Side-chain swaps in a minibinder against a vitellogenin domain-containing protein

The site on this vitellogenin domain-containing protein poses a mixed chemical problem. Its helices expose leucine, isoleucine and phenylalanine side chains, but among them lie charges of both signs and a largely polar loop. A binder has to cover the nonpolar surface while compensating any polar group that it takes out of water.

Target sequence: MYNYISIQPYKIQQNQYIPCQLPQGNRNYTIVDKNKVDHFVSQKEAALPYLTDILIHSNNETQIVETLHIVNSMLDNGVKGIEKMYPVLSRFNNTTSPNIQTYLAGIYRKTQVPDAFGPLIKMLIQNSIRPQTSNFDPNEEIGGAILSYISDRFKNQPQK

Starting binder, 93 residues: MKTYEEKLDRLAEMLIDIIENPTEEKVKEFKKELKKVESEFPVKVPKEFIEALKEGDVEKAVKVLSKYPNSISEADFEARKAYAEGGEALEEQ

Computed backbone of the complex, before any changes:
């Protein structure tokens, strides 16, 4: 049912970073109406094509962060298939936005997509040698995601 | 000469390799590259991060960076970045 969402040619890669632009982006006021979150969670996998379309086409950081927040909430509620969104989510792997990074790391932590491990490590070290914005430090969430990936390898560590 | 972002990409690739399969040689090369970045920009990673990598304790190294608040001034960083990249841009064709 979700094969439609898997591939968009929006691999726009931006070595050009997107500056953090929202001065108060860490407030829930700018992120999501709870009713909107509950609506998309209730739609489950059927909402994924719509949310994917937003992530492909939007250049509005508030809208992107709202969408990533919704996807995180869907994962917390057991919605399946979100790992298939990785090609679209990876568009944001090089963002400098702390809010985008935080929610993206949450999604990667919960989906455990193997290809996201390298990008998570990249975000961690890049943030550690860049100025921290005035909002909040995304590295706590990014580090937690990385540790979750590493813990998974320990469970399978017969090859060490 | 590479941009600041290209230098970060290189450090990240080296760090990914270390975290997946740590060796003393990889950590030595990473430290050398990191010192070059620290000498050019007003940035500094915690000493404990490098020490954890030398011990092969990648979980500890990640934990150290997860708590690291970067305290450099945004104005100082942007001035240093612009100077370094501006000089590079003038010399490149």
């Amino acid at each position: 049912m979700y094969n439609y969402i898997s591939i968009q040619p929006y691999k726009i890669q931006q070595n050009q970073y997107i500056p953090c632009q929202l001065p108060q982006g860490n407030r829930n006021y700018t992120i999501v109406d709870k009713n909107k979150v509950d609506h998309f969670v209730s739609q489950k996998e059927a909402a994924l094509p719509y949310l994917t379309d937003i992530l492909i086409h939007s250049n509005n950081e508030t809208q992107i962060v709202e969408t990533l927040h919704i996807v995180n909430s869907m994962l917390d509620n057991g919605v399946k298939g979100i790992e298939k969104m990785y090609p679209v989510l990876s568009r944001f792997n090089n963002t400098t936005s702390p809010n985008i990074q935080t929610y993206l790391a949450g999604i990667y932590r919960k989906t455990q997509v193997p290809d996201a491990f390298g990008p998570l490590i990249k975000m961690l070290i890049q943030n550690s040698i860049r100025p921290q914005t005035s909002n909040f430090d995304p590295n706590e969430e990014i580090g937690g995601a990385i540790l979750s990936y590493i813990s998974d390898r320990f469970k399978n560590q017969p090859q060490k | 000469m590479k941009t600041y972002e290209e230098k970060l990409d290189r450090l990240a690739e080296m760090l990914i390799d270390i975290i997946e399969n740590p060796t003393e040689e990889k950590v030595k090369e990473f430290k050398k590259e990191l010192k070059k970045v620290e000498s050019e920009f007003p940035v500094k990673v915690p000493k404990e991060f490098i020490e954890a990598l030398k011990e092969g304790d990648v979980e500890k190294a990640v934990k150290v960076l997860s708590k690291y608040p970067n305290s450099i001034s945004e104005a100082d960083f942007e001035a240093r970045k612009a100077y370094a990249e501006g000089g590079e841009a003038l010399e490149e064709q």

The starting binder lays helices 1 and 4 against the target's helices, while the following loop and helix 5 meet the target loop around P131. All structures and effects on binding are computational judgments, not measurements. Each variant is compared with the baseline, the best design up to that point, and all swaps are in the binder.

(1) E59D with S66E is predicted to be a large loss for binding. In baseline helix 4, E59 rests on target L147 and I150, and S66 grazes a patch that includes target D137 and E140. The variant cannot be placed reliably, so its contacts are unknown. A new carboxylate near these acids may be repelled, although the shortening at position 59 could also contribute. The starting design remains the baseline.

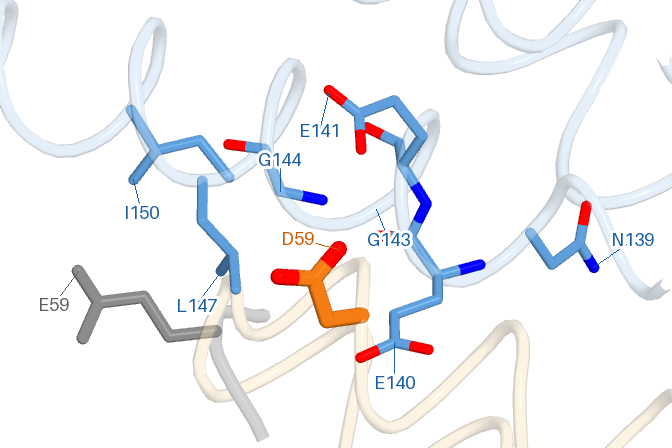
E59D overlaid on the baseline pose, with the old side chain gray, the new one orange and target residues, including L147 and I150, blue. Each close-up shows one of several predicted models, with close polar atoms joined by dashes; a bond that most other predictions lack is treated as absent in the text.

(2) Taken together, E20P and I72P appear binding-neutral in the model. Binder E20 only brushes target F117 and R153, and proline keeps the light touch on F117. In the binder loop, position 72 loosens its contact with target P131. Elsewhere, binder L65 gains a backbone hydrogen bond to target N139, while binder I19 loses its packing against target F117. These changes may offset one another, and neither swap is kept.

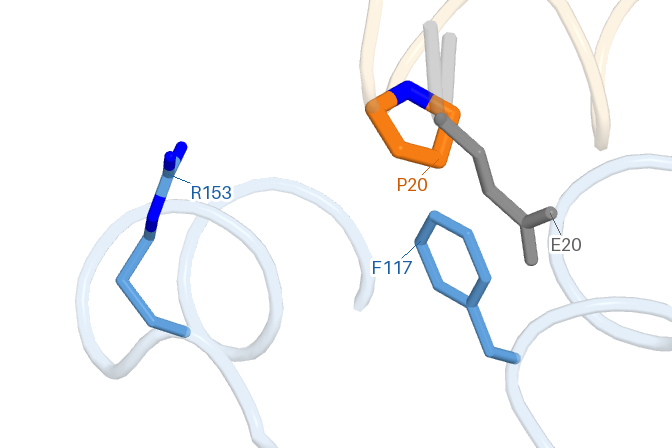
E20P with target F117 and R153.

(3) The I19M, F49L, L65K variant is expected to bind the target far worse. In the baseline, I19 of helix 1 sits against target F117, I121 and I150, and L65 of helix 4 meets target L124. Binder F49, in helix 3, has no persistent target partner. No dependable complex emerges for the variant. A charge at nonpolar position 65 is a plausible cause, but the other swaps could disturb the interface or the fold. All three are discarded.

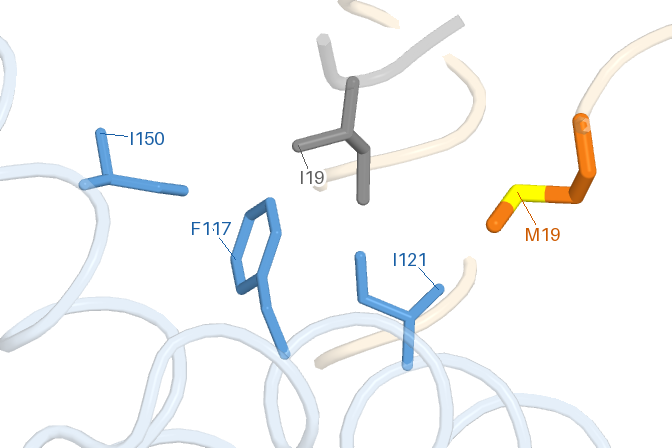
I19M overlaid on the baseline pose, with target F117, I121 and I150.

(4) For A12S with K63E, the computed consequence is that binding improves. Serine in binder helix 1 lies against target K122 just as alanine does, while position 63 in helix 4 goes from packing against target L147 to skimming it. These contacts do not explain the gain, and neither swap can be credited separately. Both enter the baseline.

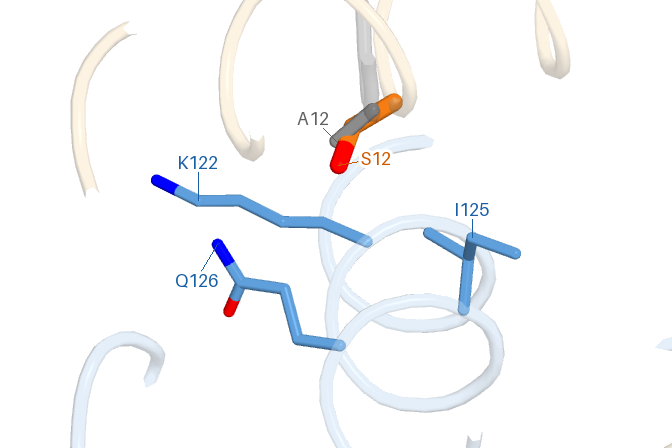
A12S with target K122, I125 and Q126.

(5) Given I19V and L65Y, the model expects greatly diminished binding. Baseline I19 covers target F117, I121 and I150, and baseline L65 lies against target L124 and S128. The variant has no trustworthy bound arrangement. Valine may reach too little of the nonpolar patch, or tyrosine may fit poorly in a space suited to leucine. The baseline stands.

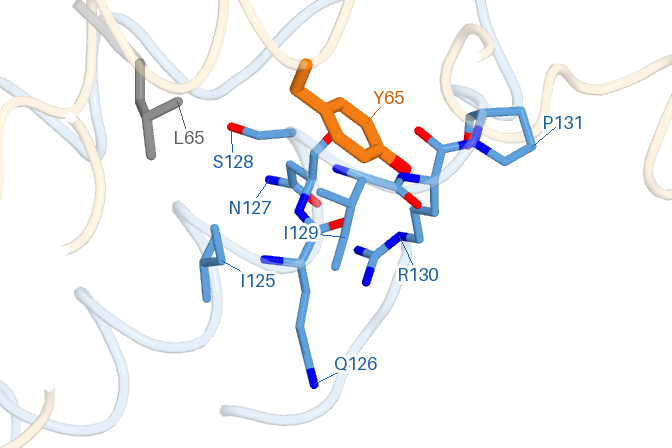
L65Y overlaid on the baseline pose, with target residues I125 through P131.

(6) L8F, E20M and V62I together seem to hurt predicted binding severely. In binder helix 1, position 8 keeps target I129 but loses Q126, and M20 trades a salt bridge to target R153 for a faint contact with F117. In helix 4, I62 retains valine's target partners, L124, G143, I146 and L147. The binder shifts, and its Y4 loses a hydrogen bond to the backbone of target I129. Added bulk at position 8 or 62 may cause the displacement. None of the swaps is retained.

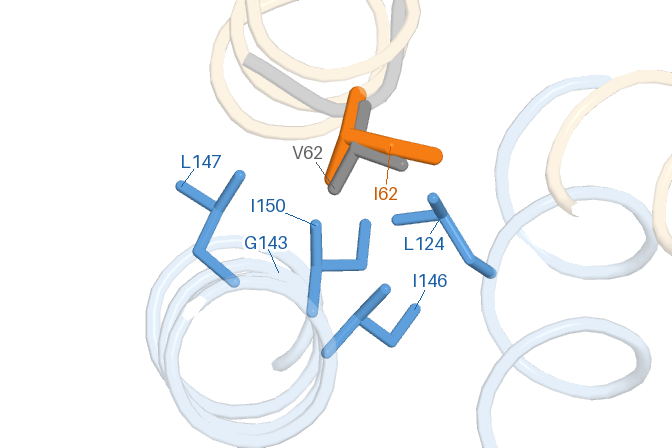
V62I with target L124, G143, I146, L147 and I150.

(7) V62A with L65E is a large computed loss for binding. In the baseline, both helix 4 residues touch target L124, with V62 also reaching target G143, I146 and L147, and L65 reaching target S128. The variant finds no convincing placement. Alanine could leave a cavity, and glutamate would be costly to dehydrate against nonpolar surface, so either may be responsible. The baseline is unchanged.

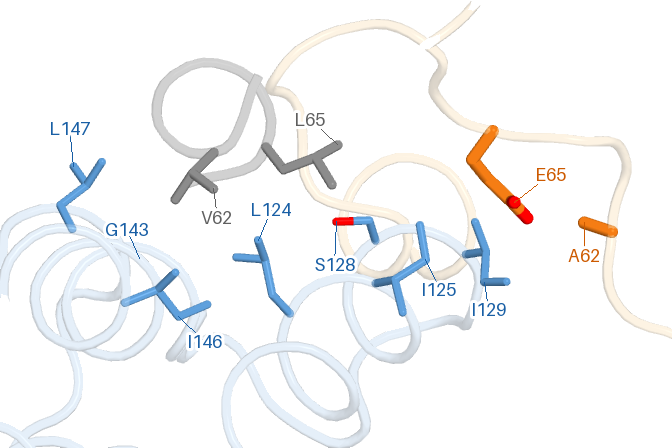
L65E and V62A overlaid on the baseline pose, with target residues including L124, S128, G143, I146 and L147.

(8) Taken as a pair, V58F and N70M appear to disfavor binding in the model. Position 58 of binder helix 4 contacts target F154 before and after. In the binder loop, N70 hydrogen-bonds to the backbone of target N127 and R130, whereas methionine merely grazes target R130, P131 and Q132. Binder I19 also exchanges target I121 for F154. Loss of the asparagine amide is a likely cost, though the altered packing may matter too. Both swaps are dropped.

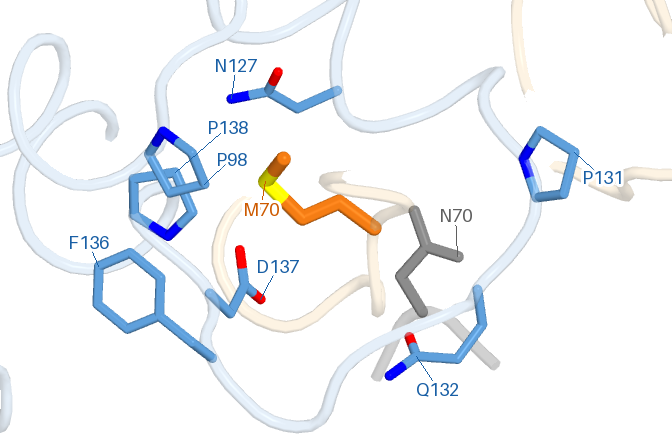
N70M with target residues including N127, P131 and Q132.

(9) The E59F variant is predicted to bind the target about as well as the baseline. Glutamate in binder helix 4 leans on target L147 and I150, presumably through its methylene groups, while phenylalanine contacts only L147. This isolated swap suggests that the charge is dispensable and that an aromatic ring adds no net benefit. E59 stays.

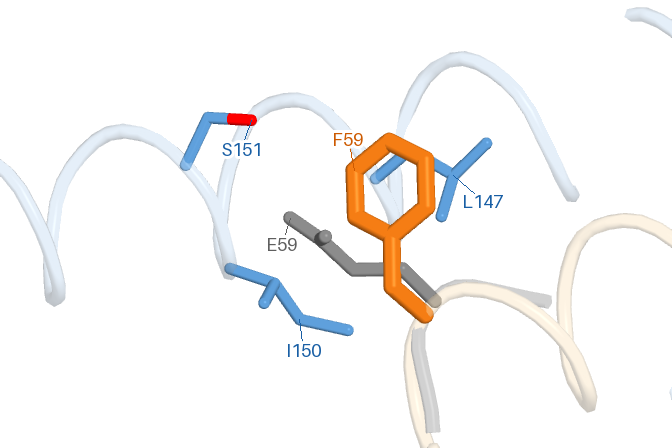
E59F with target L147, I150 and S151.

(10) For D9R, S12V and N70T, the modelled consequence is that binding worsens sharply. Baseline D9 forms a salt bridge with target K122, against which binder S12 also rests, and binder N70 bonds to the backbone of target N127 and R130. The variant's position on the target is uncertain. Arginine may repel the lysine, valine may crowd it, and threonine may be too short to replace the amide. These possibilities cannot be separated, and the baseline is retained.

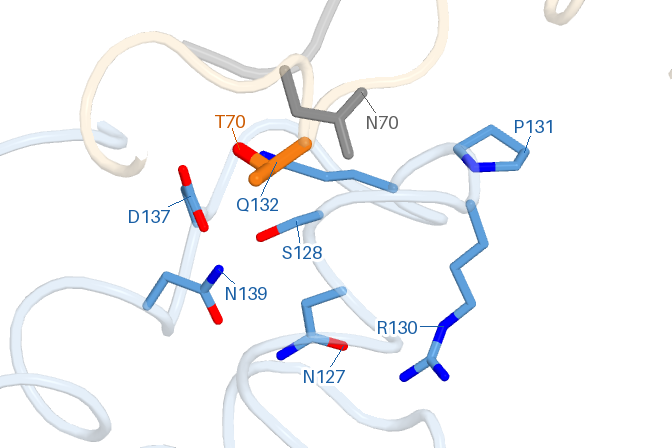
N70T overlaid on the baseline pose, with target residues including N127, R130 and Q132.

(11) Given L34R and E59L, the model expects much weaker binding. Baseline L34, in helix 2, makes no lasting target contact, while E59 lies on target L147 and I150. No reliable contacts can be assigned to the variant. Because position 59 tolerates phenylalanine, suspicion falls on L34R, which might disrupt the binder's own packing, but that swap is not tested alone. Neither is carried forward.

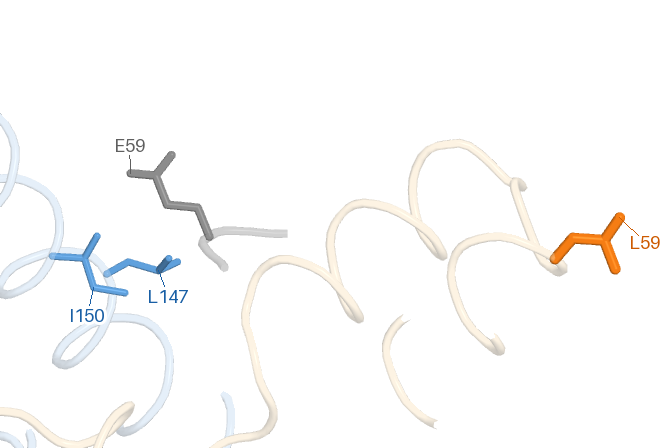
E59L overlaid on the baseline pose, with target L147 and I150.

(12) I72F seems not to matter for predicted binding. At this binder loop position, isoleucine and phenylalanine both lie against target I129, R130 and P131. The surface apparently has room for the ring but offers it no new partner. The baseline keeps I72.

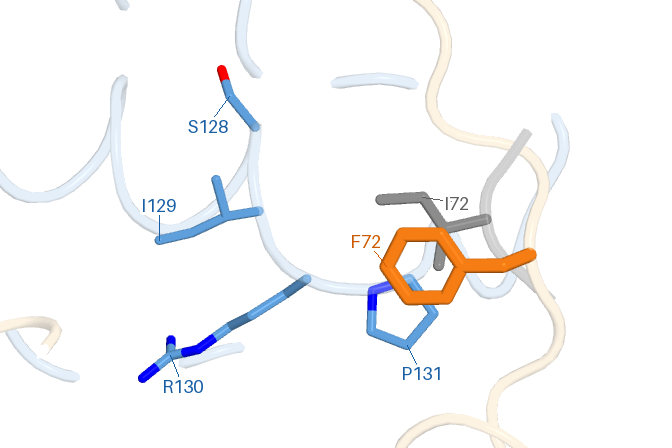
I72F with target S128, I129, R130 and P131.

(13) P69K is a predicted gain for binding. Proline in the binder loop has no consistent target contact, whereas lysine forms salt bridges with target D137 and E140. Elsewhere, binder E5 gains a salt bridge to target R130, and binder E20 loses its bridge to target R153. The benefit probably comes from a long, positive side chain reaching the acidic patch, although removing proline may also let the loop adjust. P69K joins the baseline.

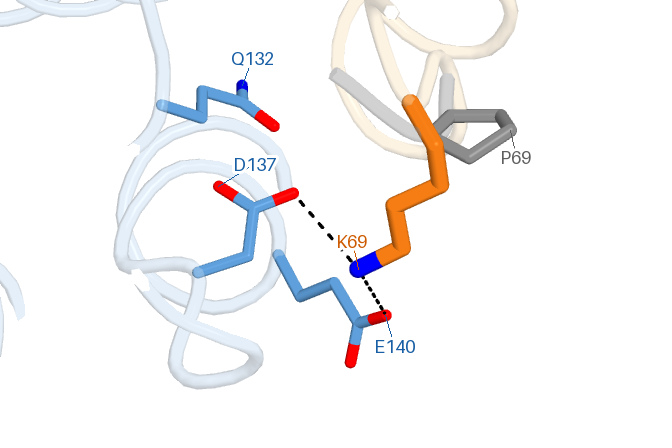
P69K with target Q132, D137 and E140.

(14) Taken together, E20M, V62K and F77V appear to disfavor binding strongly in the model. Baseline E20 lightly touches target F117 and R153, V62 nestles among target L124, G143, I146 and L147, and F77 of helix 5 rests on target P131. The variant yields no credible complex. Burying lysine in the nonpolar patch is the most evident liability, though losing the ring against proline could add to it. The swaps are not kept.

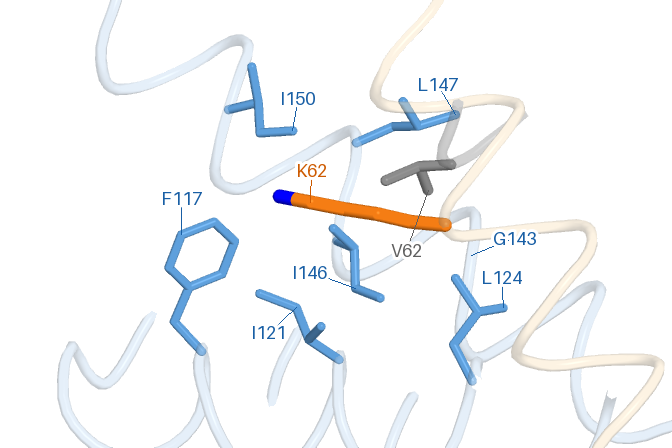
V62K overlaid on the baseline pose, with target residues including L124, G143, I146 and L147.

(15) The L8V, F41Y, S66A variant is expected to bind the target better. Binder V8 keeps target Q126 and I129 but gives up R130, and binder loop position 41 has no stable target contact in either form. Binder A66, like serine, skims target L124, N139, E140 and G143, but no longer D137. Elsewhere, binder E20 regains its salt bridge to target R153, binder E63 settles against target L147, and binder N70 gains a hydrogen bond to the backbone of target N127. Contacts from binder E5, D9 and L65 to target R130, Q126 and I125, respectively, are lost. Smaller side chains at positions 8 and 66 may let the helices seat better, but no swap is isolated. All three are adopted.

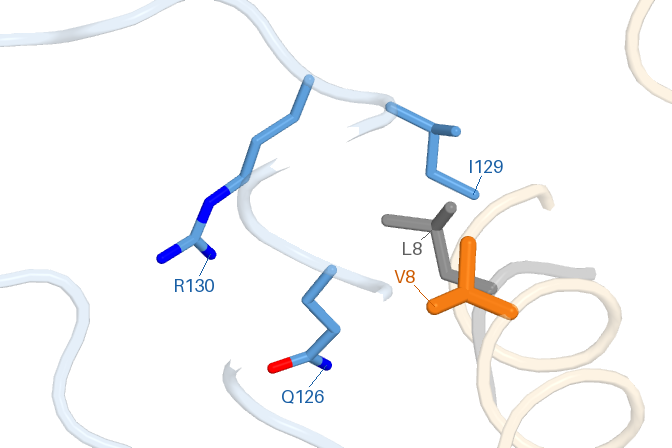
L8V with target Q126, I129 and R130.

The best design overall carries L8V, A12S, F41Y, K63E, S66A and P69K. It is predicted to bind far better than the starting design, and its interface is modelled with confidence.

Final binder: MKTYEEKVDRLSEMLIDIIENPTEEKVKEFKKELKKVESEYPVKVPKEFIEALKEGDVEKAVEVLAKYKNSISEADFEARKAYAEGGEALEEQ

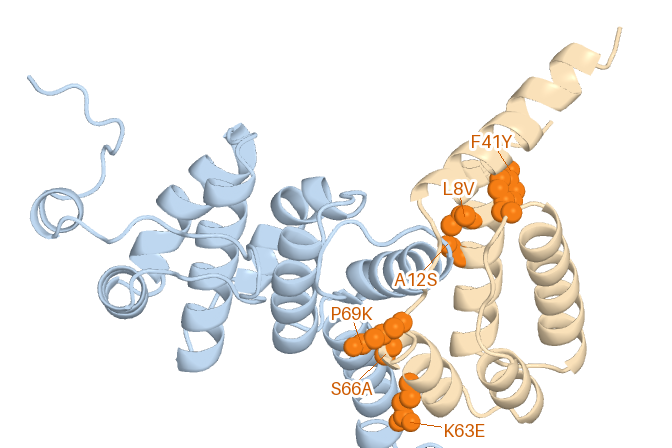
The final complex, with the target pale blue, the binder pale orange and side chains that differ from the start as orange spheres.

The predictions favor a binder with an aliphatic center. Binder L15, I16 and I19 cover the target surface around F117, I121 and I125, while binder V62 and L65 cover target G143, I146, L147 and L124. Every variant altering I19, V62 or L65 fares far worse, although always with other swaps present. Compact side chains at binder positions 8, 12 and 66 accompany predicted gains, and larger ones accompany losses.

Around this center, the predictions favor matched polar partners. The clearest case is lysine at binder position 69, facing target D137 and E140. The best design also pairs binder D9 with target K122 and uses binder Y4 and N70 to hydrogen-bond to the target backbone. Binder positions 59 and 72 accept phenylalanine without benefit. The changes to avoid, as inferred from combined swaps, are charge or altered size in the nonpolar center, like charges facing target K122 or the acidic patch, loss of the amide at binder position 70, and charge at binder positions such as 34 that may support the fold.